Mutations in a minibinder against bacterial Archease

The target is bacterial Archease, a protein associated with RNA ligation.

Target sequence: MKNFEVLEHTADIGGRVYGRDVIELFLNAAELLYYLAGVKYAGEGKTAKIELTSLTMEELLVKFLNELIYYMEMEKMGGKITRLSIGKKKEGLNLLCEMTGKSISVEREIKAATYHNLRIAEEEKGTFVSEIIFDI

The starting design is a 68-residue minibinder: MEREEREVSLDDLDPDVREIVEKVLELYPDEPDAEVNLRLNFKEGGLIKVGRLRIKIENGEVKIFLLN

A model of the two together, with the target as the first chain:
């Protein structure tokens, strides 16, 4: 199973992301984001922590990607996710992410991940898929 | 794909992994039922380790599983 594939569009960019579970889907979505932005690594690493809540998994994915976009654009930081947890409880979902990032530059500015037609589906047992579109 | 699971106690975990699990559990105070999936990728002494854990809270009781 491939991690992702790029979907070509005229005005927006995006891709289809795959995972054997939702955690892997989120990790591969982050890799798609970095690939589309054309990230180049330049400097020493630093650590960032992300904590998020949501009511749905789709909302959590968009929030997660938008946090990564924030670090890319405002902090000039991106890199390897070293810890990722996603938990479900009665009240909703929680995400905890820790990454060791590097100073980066990008070839393309990405403004946001969008909710446009966003759905996380299990197409068959052990295959999660989502199509993600970014604003540029 | 869910493969083999092995139930462990907090004391069975490496100290670094145990600290991470305890921090994750702080996000679920007094929850009667919850499920948390955790992926760890980190360097330790020049090695990159990948670990998958599932934490279940059932009737307030915490159970921890290592996944294959």
């Amino acid at each position: 199973m491939k991690n992702f594939e790029v979907l070509e569009h005229t005005a927006d960019i995006g891709g289809r992301v795959y995972g054997r579970d939702v955690i892997e889907l989120f990790l591969n979505a982050a890799e798609l984001l970095y690939y589309l932005a054309g990230v180049k690594y330049a400097g020493e690493g630093k650590t960032a922590k992300i904590e998020l809540t949501s009511l749905t998994m789709e909302e959590l994915l968009v929030k997660f990607l938008n946090e990564l976009i924030y670090y890319m654009e405002m902090e000039k930081m991106g890199g390897k996710i070293t810890r990722l947890s996603i938990g479900k409880k009665k009240e909703g979902l929680n995400l905890l992410c820790e990454m060791t990032g590097k100073s980066i530059s990008v070839e393309r500015e990405i403004k946001a991940a969008t909710y446009h037609n966003l759905r996380i589906a299990e197409e068959e047992k052990g295959t999660f898929v989502s199509e993600i579109i970014f604003d540029i | 794909m869910e493969r083999e699971e092995r139930e462990v106690s907090l004391d069975d975990l490496d100290p670094d992994v145990r600290e991470i699990v305890e921090k994750v559990l702080e996000l679920y105070p007094d929850e009667p039922d919850a499920e948390v999936n955790l992926r760890l990728n980190f360097k330790e002494g020049g090695l990159i380790k990948v670990g998958r854990l599932r934490i279940k809270i059932e009737n307030g009781e915490v159970k921890i599983f290592l996944l294959n």

The site centres on a target strand running from K80 to K89, bordered by N94, L96 and the helix bearing I23 and L27. The binder's second strand pairs with it backbone to backbone, while the binder's first helix lies over the adjoining side chains. All structures and effects reported here come from computational prediction, not experiment.

Trial 1. V24E alters a residue in the binder's first helix that only grazes target S85. Computed against the starting design, the outcome is strongly positive for binding, and this variant becomes the working design. E24 forms a salt bridge with target R83 and a hydrogen bond with S85, and binder Y28 gains a hydrogen bond to target N94. The longer side chain probably reaches a surface that valine hardly could, and its charge may help.

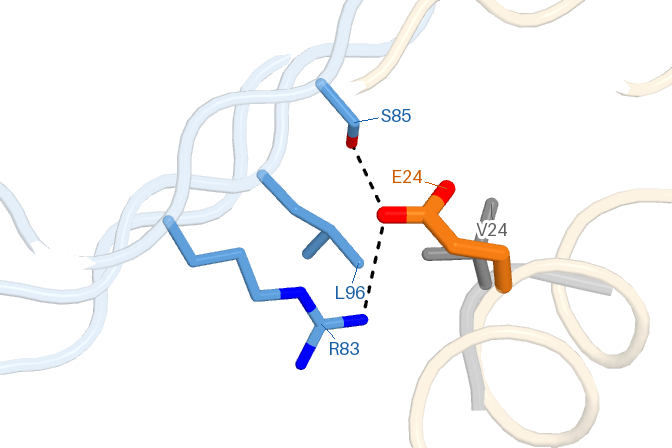
V24E beside target R83, S85 and L96, with the old side chain gray, the new one orange and target residues blue. Here and below, any dashes link polar atoms that lie close in one sampled model; the text follows the consensus of the predictions, so the two can differ.

Trial 2. E24L replaces the glutamate bound to target R83 and S85, and L38K replaces a second-strand leucine resting against S85. If both are introduced, binding is predicted to weaken greatly. No reliable bound arrangement emerges. Lysine may be unwelcome so near a basic strand, but this pair cannot separate the two effects.

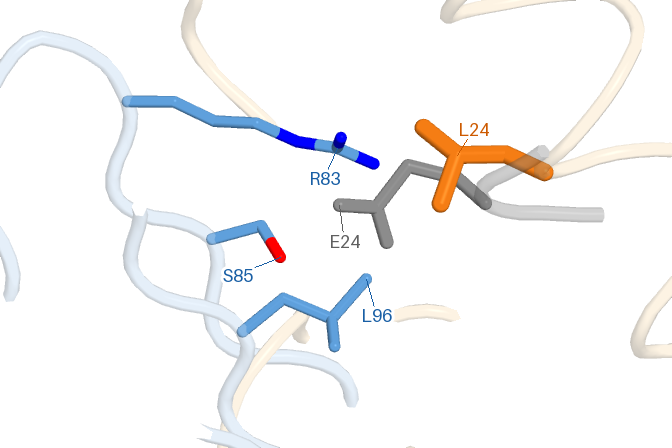
E24L, overlaid on the earlier design's pose, with target R83, S85 and L96.

Trial 3. E24A removes the same polar contacts, while E35Y changes a second-strand residue whose backbone bonds to target K88. In the prediction, the pair severely impairs binding. The binder has no dependable placement. Alanine is presumably too short to reach S85, though tyrosine could also be responsible.

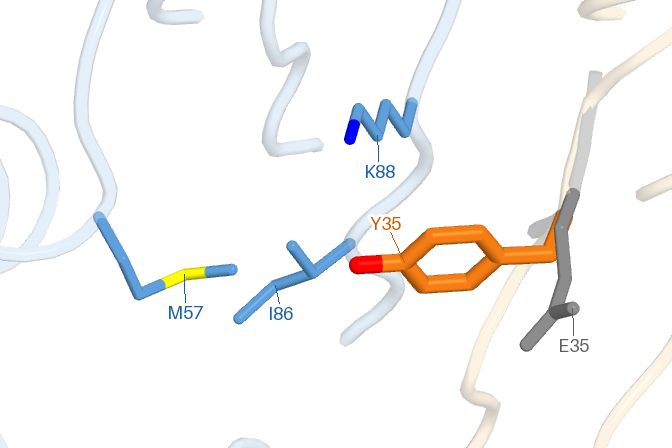
E35Y with target M57, I86 and K88.

Trial 4. E24Y alone exchanges the partner of target R83 and S85 for an aromatic residue. Were the binder to take it on, the expected result would be a large loss of binding. Tyrosine lies against target S85 and L96 without making the polar bonds, and binder Y28 loses touch with target N94. The ring may be too bulky for this space.

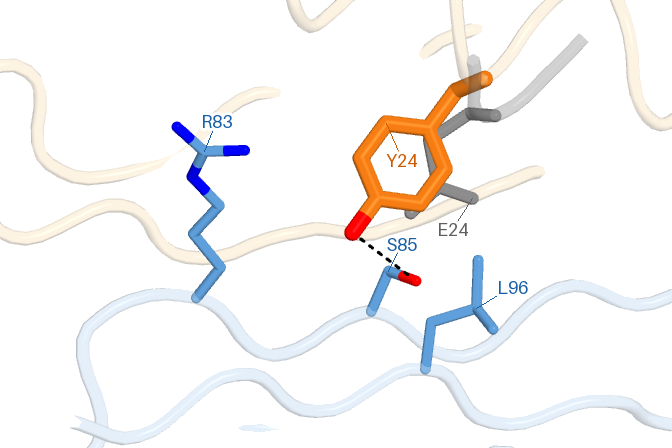
E24Y with target R83, S85 and L96.

Trial 5. K23E reverses a first-helix charge close to target K49, and N41T changes a second-strand residue whose backbone bonds to target T82. The computed outcome is positive for binding, and both mutations enter the working design. E23 forms salt bridges with target K49 and R83, T41 keeps the backbone bond, and binder R52 loses its salt bridge to target D21. Relief of charge repulsion is plausible, as is threonine's preference for strands; neither is tested alone.

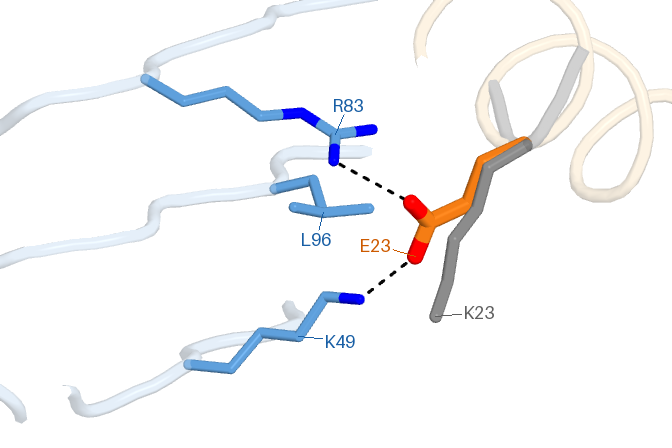
K23E with target K49, R83 and L96.

Trial 6. E24R, E31D and E35L change, respectively, the partner of target R83 and S85, a loop residue against target K89, and the backbone partner of target K88. With all three, modelled binding weakens sharply. No trustworthy complex is obtained. Arginine facing R83 suggests repulsion, although the other mutations may contribute.

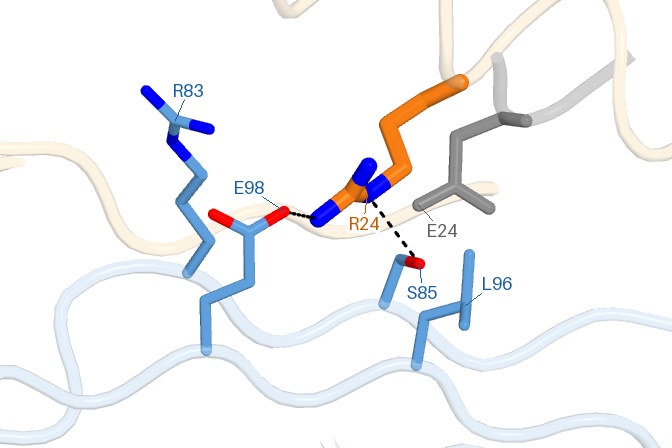
E24R with target R83, S85, L96 and E98.

Trial 7. L38R and L40M replace second-strand leucines that touch target S85 and R83, respectively. Together they are predicted to impair binding heavily. The binder again finds no convincing position. This is the second such result with a positive charge at 38, suggesting a need for a nonpolar residue, though both cases include another mutation.

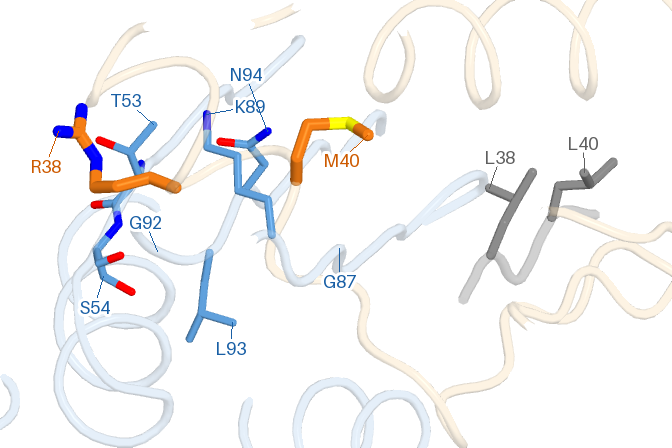
L38R and L40M, overlaid on the earlier design's pose, with target T53, S54, G87, K89, G92, L93 and N94.

Trial 8. V36I enlarges a second-strand residue that sits on target G87. Were it adopted, no real change in binding would be expected, so the working design keeps valine. Isoleucine covers the same glycine, and binder E2 gains a salt bridge to target K125. With no side chain, G87 apparently leaves room for either branched residue.

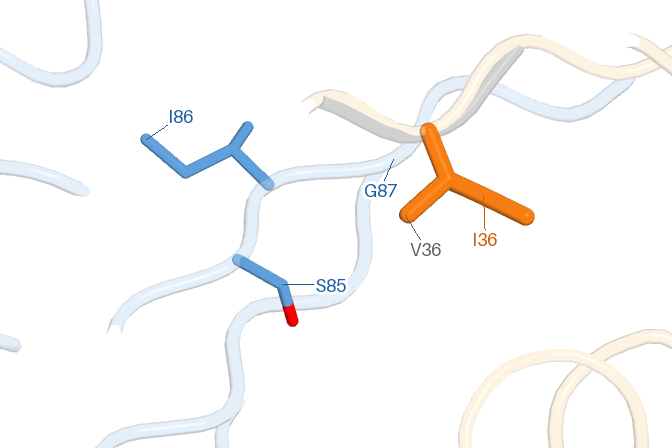
V36I with target S85, I86 and G87.

Trial 9. L27I changes a first-helix residue whose backbone bonds to target N94, and E35K reverses the charge of target K88's backbone partner. Computed against the working design, the outcome is flat, and neither is retained. I27 only brushes target N94 and L96, and binder E23 loses its bridge to target K49. K35 preserves the backbone bond, which may explain why the reversal is tolerated.

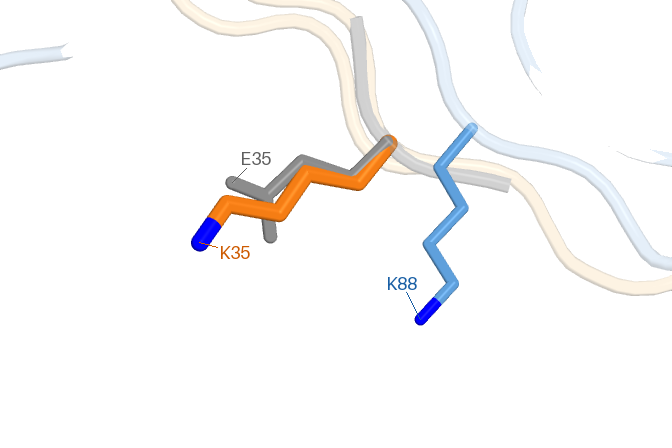
E35K with target K88.

Trial 10. R3Y replaces a loop arginine that lies near target R20 and forms a salt bridge with the target's E24; V36H replaces the valine on target G87. If both are introduced, predicted binding drops steeply. Y3 hydrogen-bonds to target R20 and touches D21, and binder M1 gains backbone bonds to target K125 and G126. H36, however, scarcely meets target I86 and G87, so poorer packing at the paired strands may outweigh those gains.

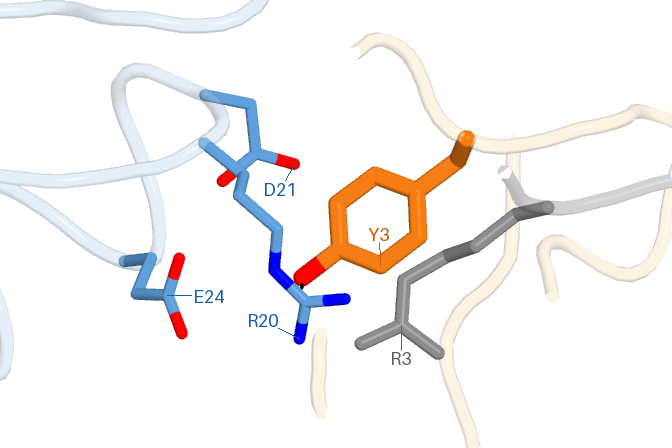
R3Y with target R20, D21 and E24.

Trial 11. E24L, now alone, removes the bonds to target R83 and S85. It probably makes little difference to modelled binding, and glutamate stays. Leucine packs against S85 and binder E2 gains a bridge to target K125, while the E23 bridge to target K49 and the Y28 contacts with target G87 and N94 disappear. Charge at 24 thus seems dispensable here, perhaps because leucine has enough reach or E23 supplies a nearby acid. Suspicion in trial 2 shifts toward L38K, although that background differed.

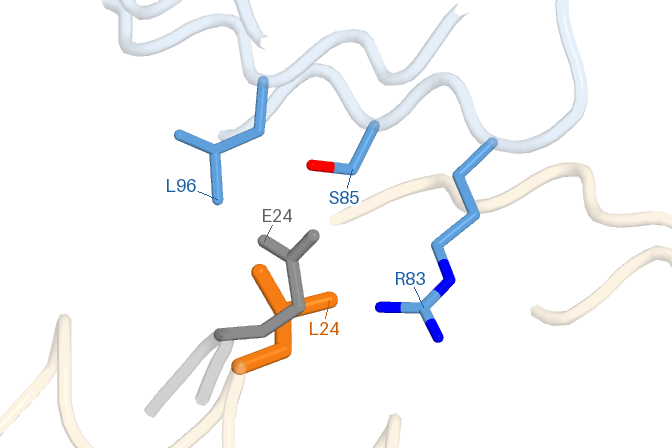
E24L with target R83, S85 and L96.

Trial 12. E23A removes the salt bridges to target K49 and R83, V36I changes the residue on target G87, and L40F changes the leucine against R83. Were the binder to take on all three, the predicted result would be improved binding, and they join the working design. A23 makes no lasting contact, I36 and F40 keep their predecessors' partners, and binder R39 gains a hydrogen bond to the backbone of target I81. Phenylalanine may offer R83 a broader face. V36I was neutral alone, but no single mutation can be credited.

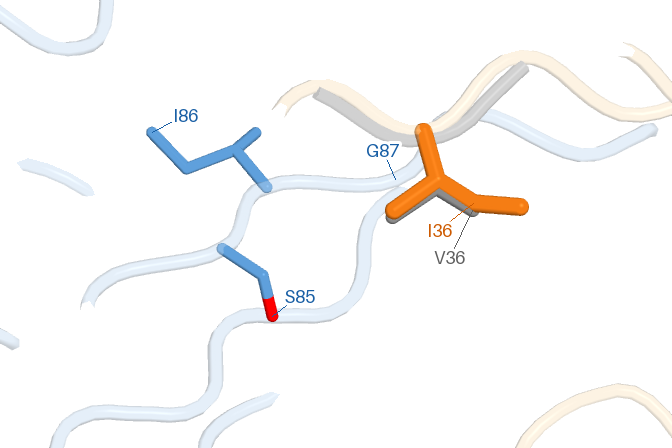
V36I with target S85, I86 and G87.

Trial 13. R39V shortens a second-strand residue that touches target L27, hydrogen-bonds to the backbone of I81 and pairs with L84. The computed outcome is flat for binding, and arginine remains. Valine keeps the L84 pairing and packs on target I23 instead, suggesting that the backbone matters more here than the side chain.

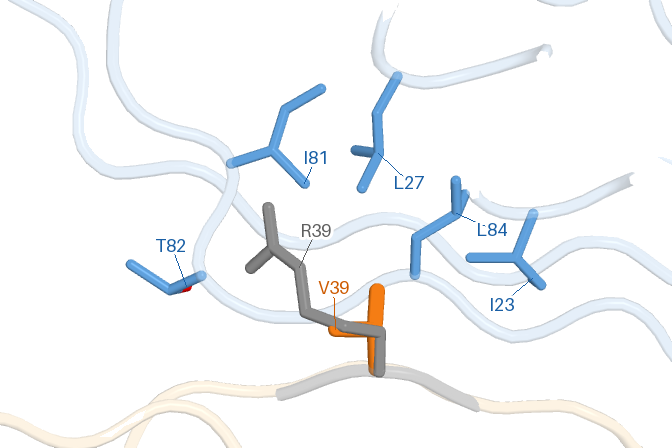
R39V with target I23, L27, I81, T82 and L84.

Trial 14. R39V is combined with M1Q, where the binder's terminal backbone bonds to target R20, and I20V, where its first helix touches target R83. With these introduced, binding is expected to stay about the same, and none is kept. Q1 retains its bond and adds a backbone bond to target G126, V20 nearly loses R83, and V39 behaves as before. These differences may be minor or may cancel.

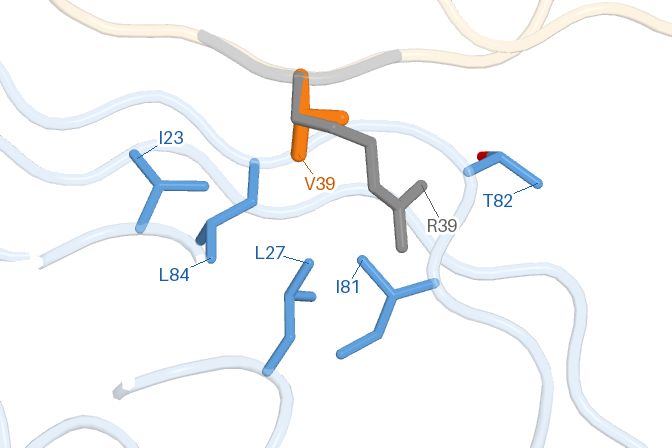
R39V with target I23, L27, I81, T82 and L84.

Trial 15. R3Y replaces the arginine now touching target R20 and bridging to D21, E19K changes a first-helix residue with no persistent contact, and L27I changes the leucine on target L96. The set makes no appreciable difference to predicted binding and is left out. Y3 lies against R20 and D21, K19 stays free, and I27 makes only glancing contact. Tolerance of R3Y here points to V36H as the likelier cause in trial 10.

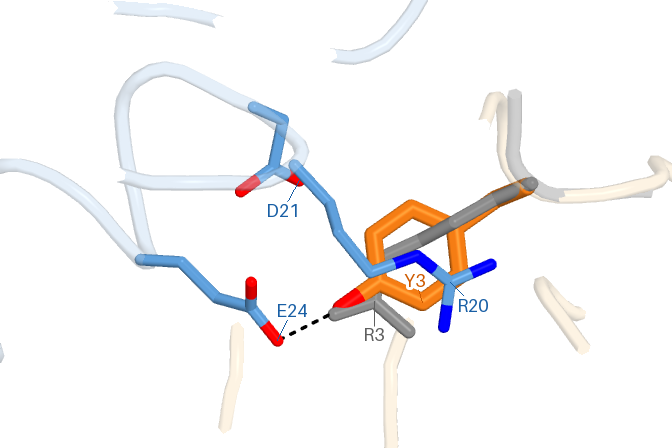
R3Y with target R20, D21 and E24.

Trial 16. A23E restores an acid where alanine has no stable contact, and R39V again replaces the residue meeting target L27, I81 and L84. Were both adopted, modelled binding would be essentially unchanged, so the working design stands. E23 bridges to target R83, and V39 packs on target I23 while keeping its backbone pairing. Since R39V alone is neutral, the restored bridge appears to add little.

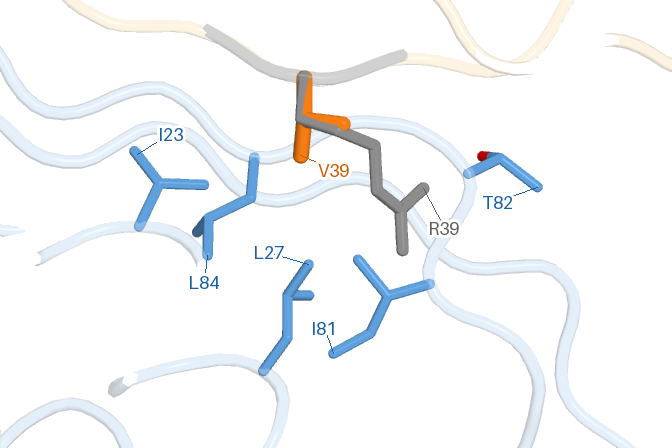
R39V with target I23, L27, I81, T82 and L84.

The best design overall comes from trial 12 and differs from the start by K23A, V24E, V36I, L40F and N41T. It is predicted to bind far better than the starting design, with a confidently modelled interface.

Final sequence: MEREEREVSLDDLDPDVREIVEAELELYPDEPDAEINLRFTFKEGGLIKVGRLRIKIENGEVKIFLLN

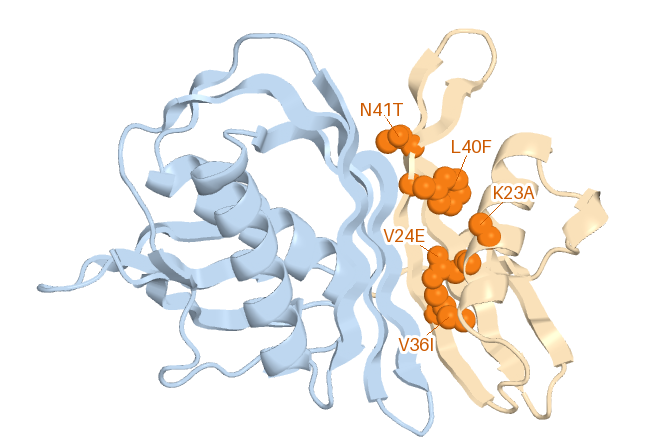
The whole final complex, with the target pale blue, the binder pale orange and side chains that differ from the start as orange spheres.

The predictions favor a binder whose strand pairs through positions 35, 37, 39 and 41 with the backbone of target K88, I86, L84 and T82. Side chains at 35 and 39 have some latitude. The intervening positions appear to prefer nonpolar residues: valine or isoleucine at 36 over target G87, leucine at 38 against S85, and leucine or phenylalanine at 40 against R83.

On the binder's helix, position 24 favors a medium-length side chain that reaches target S85. Glutamate, which hydrogen-bonds to it in the final model, serves well, and leucine is comparable in the one background where it is tested alone. Alanine or glutamate suits 23, and Y28 covers target G87, K89 and N94, while the binder's amino terminus seems permissive. The predictions argue against valine or tyrosine at 24 and, on evidence from combined mutations only, against alanine or arginine at 24, histidine at 36, and positive charge at 23 or 38.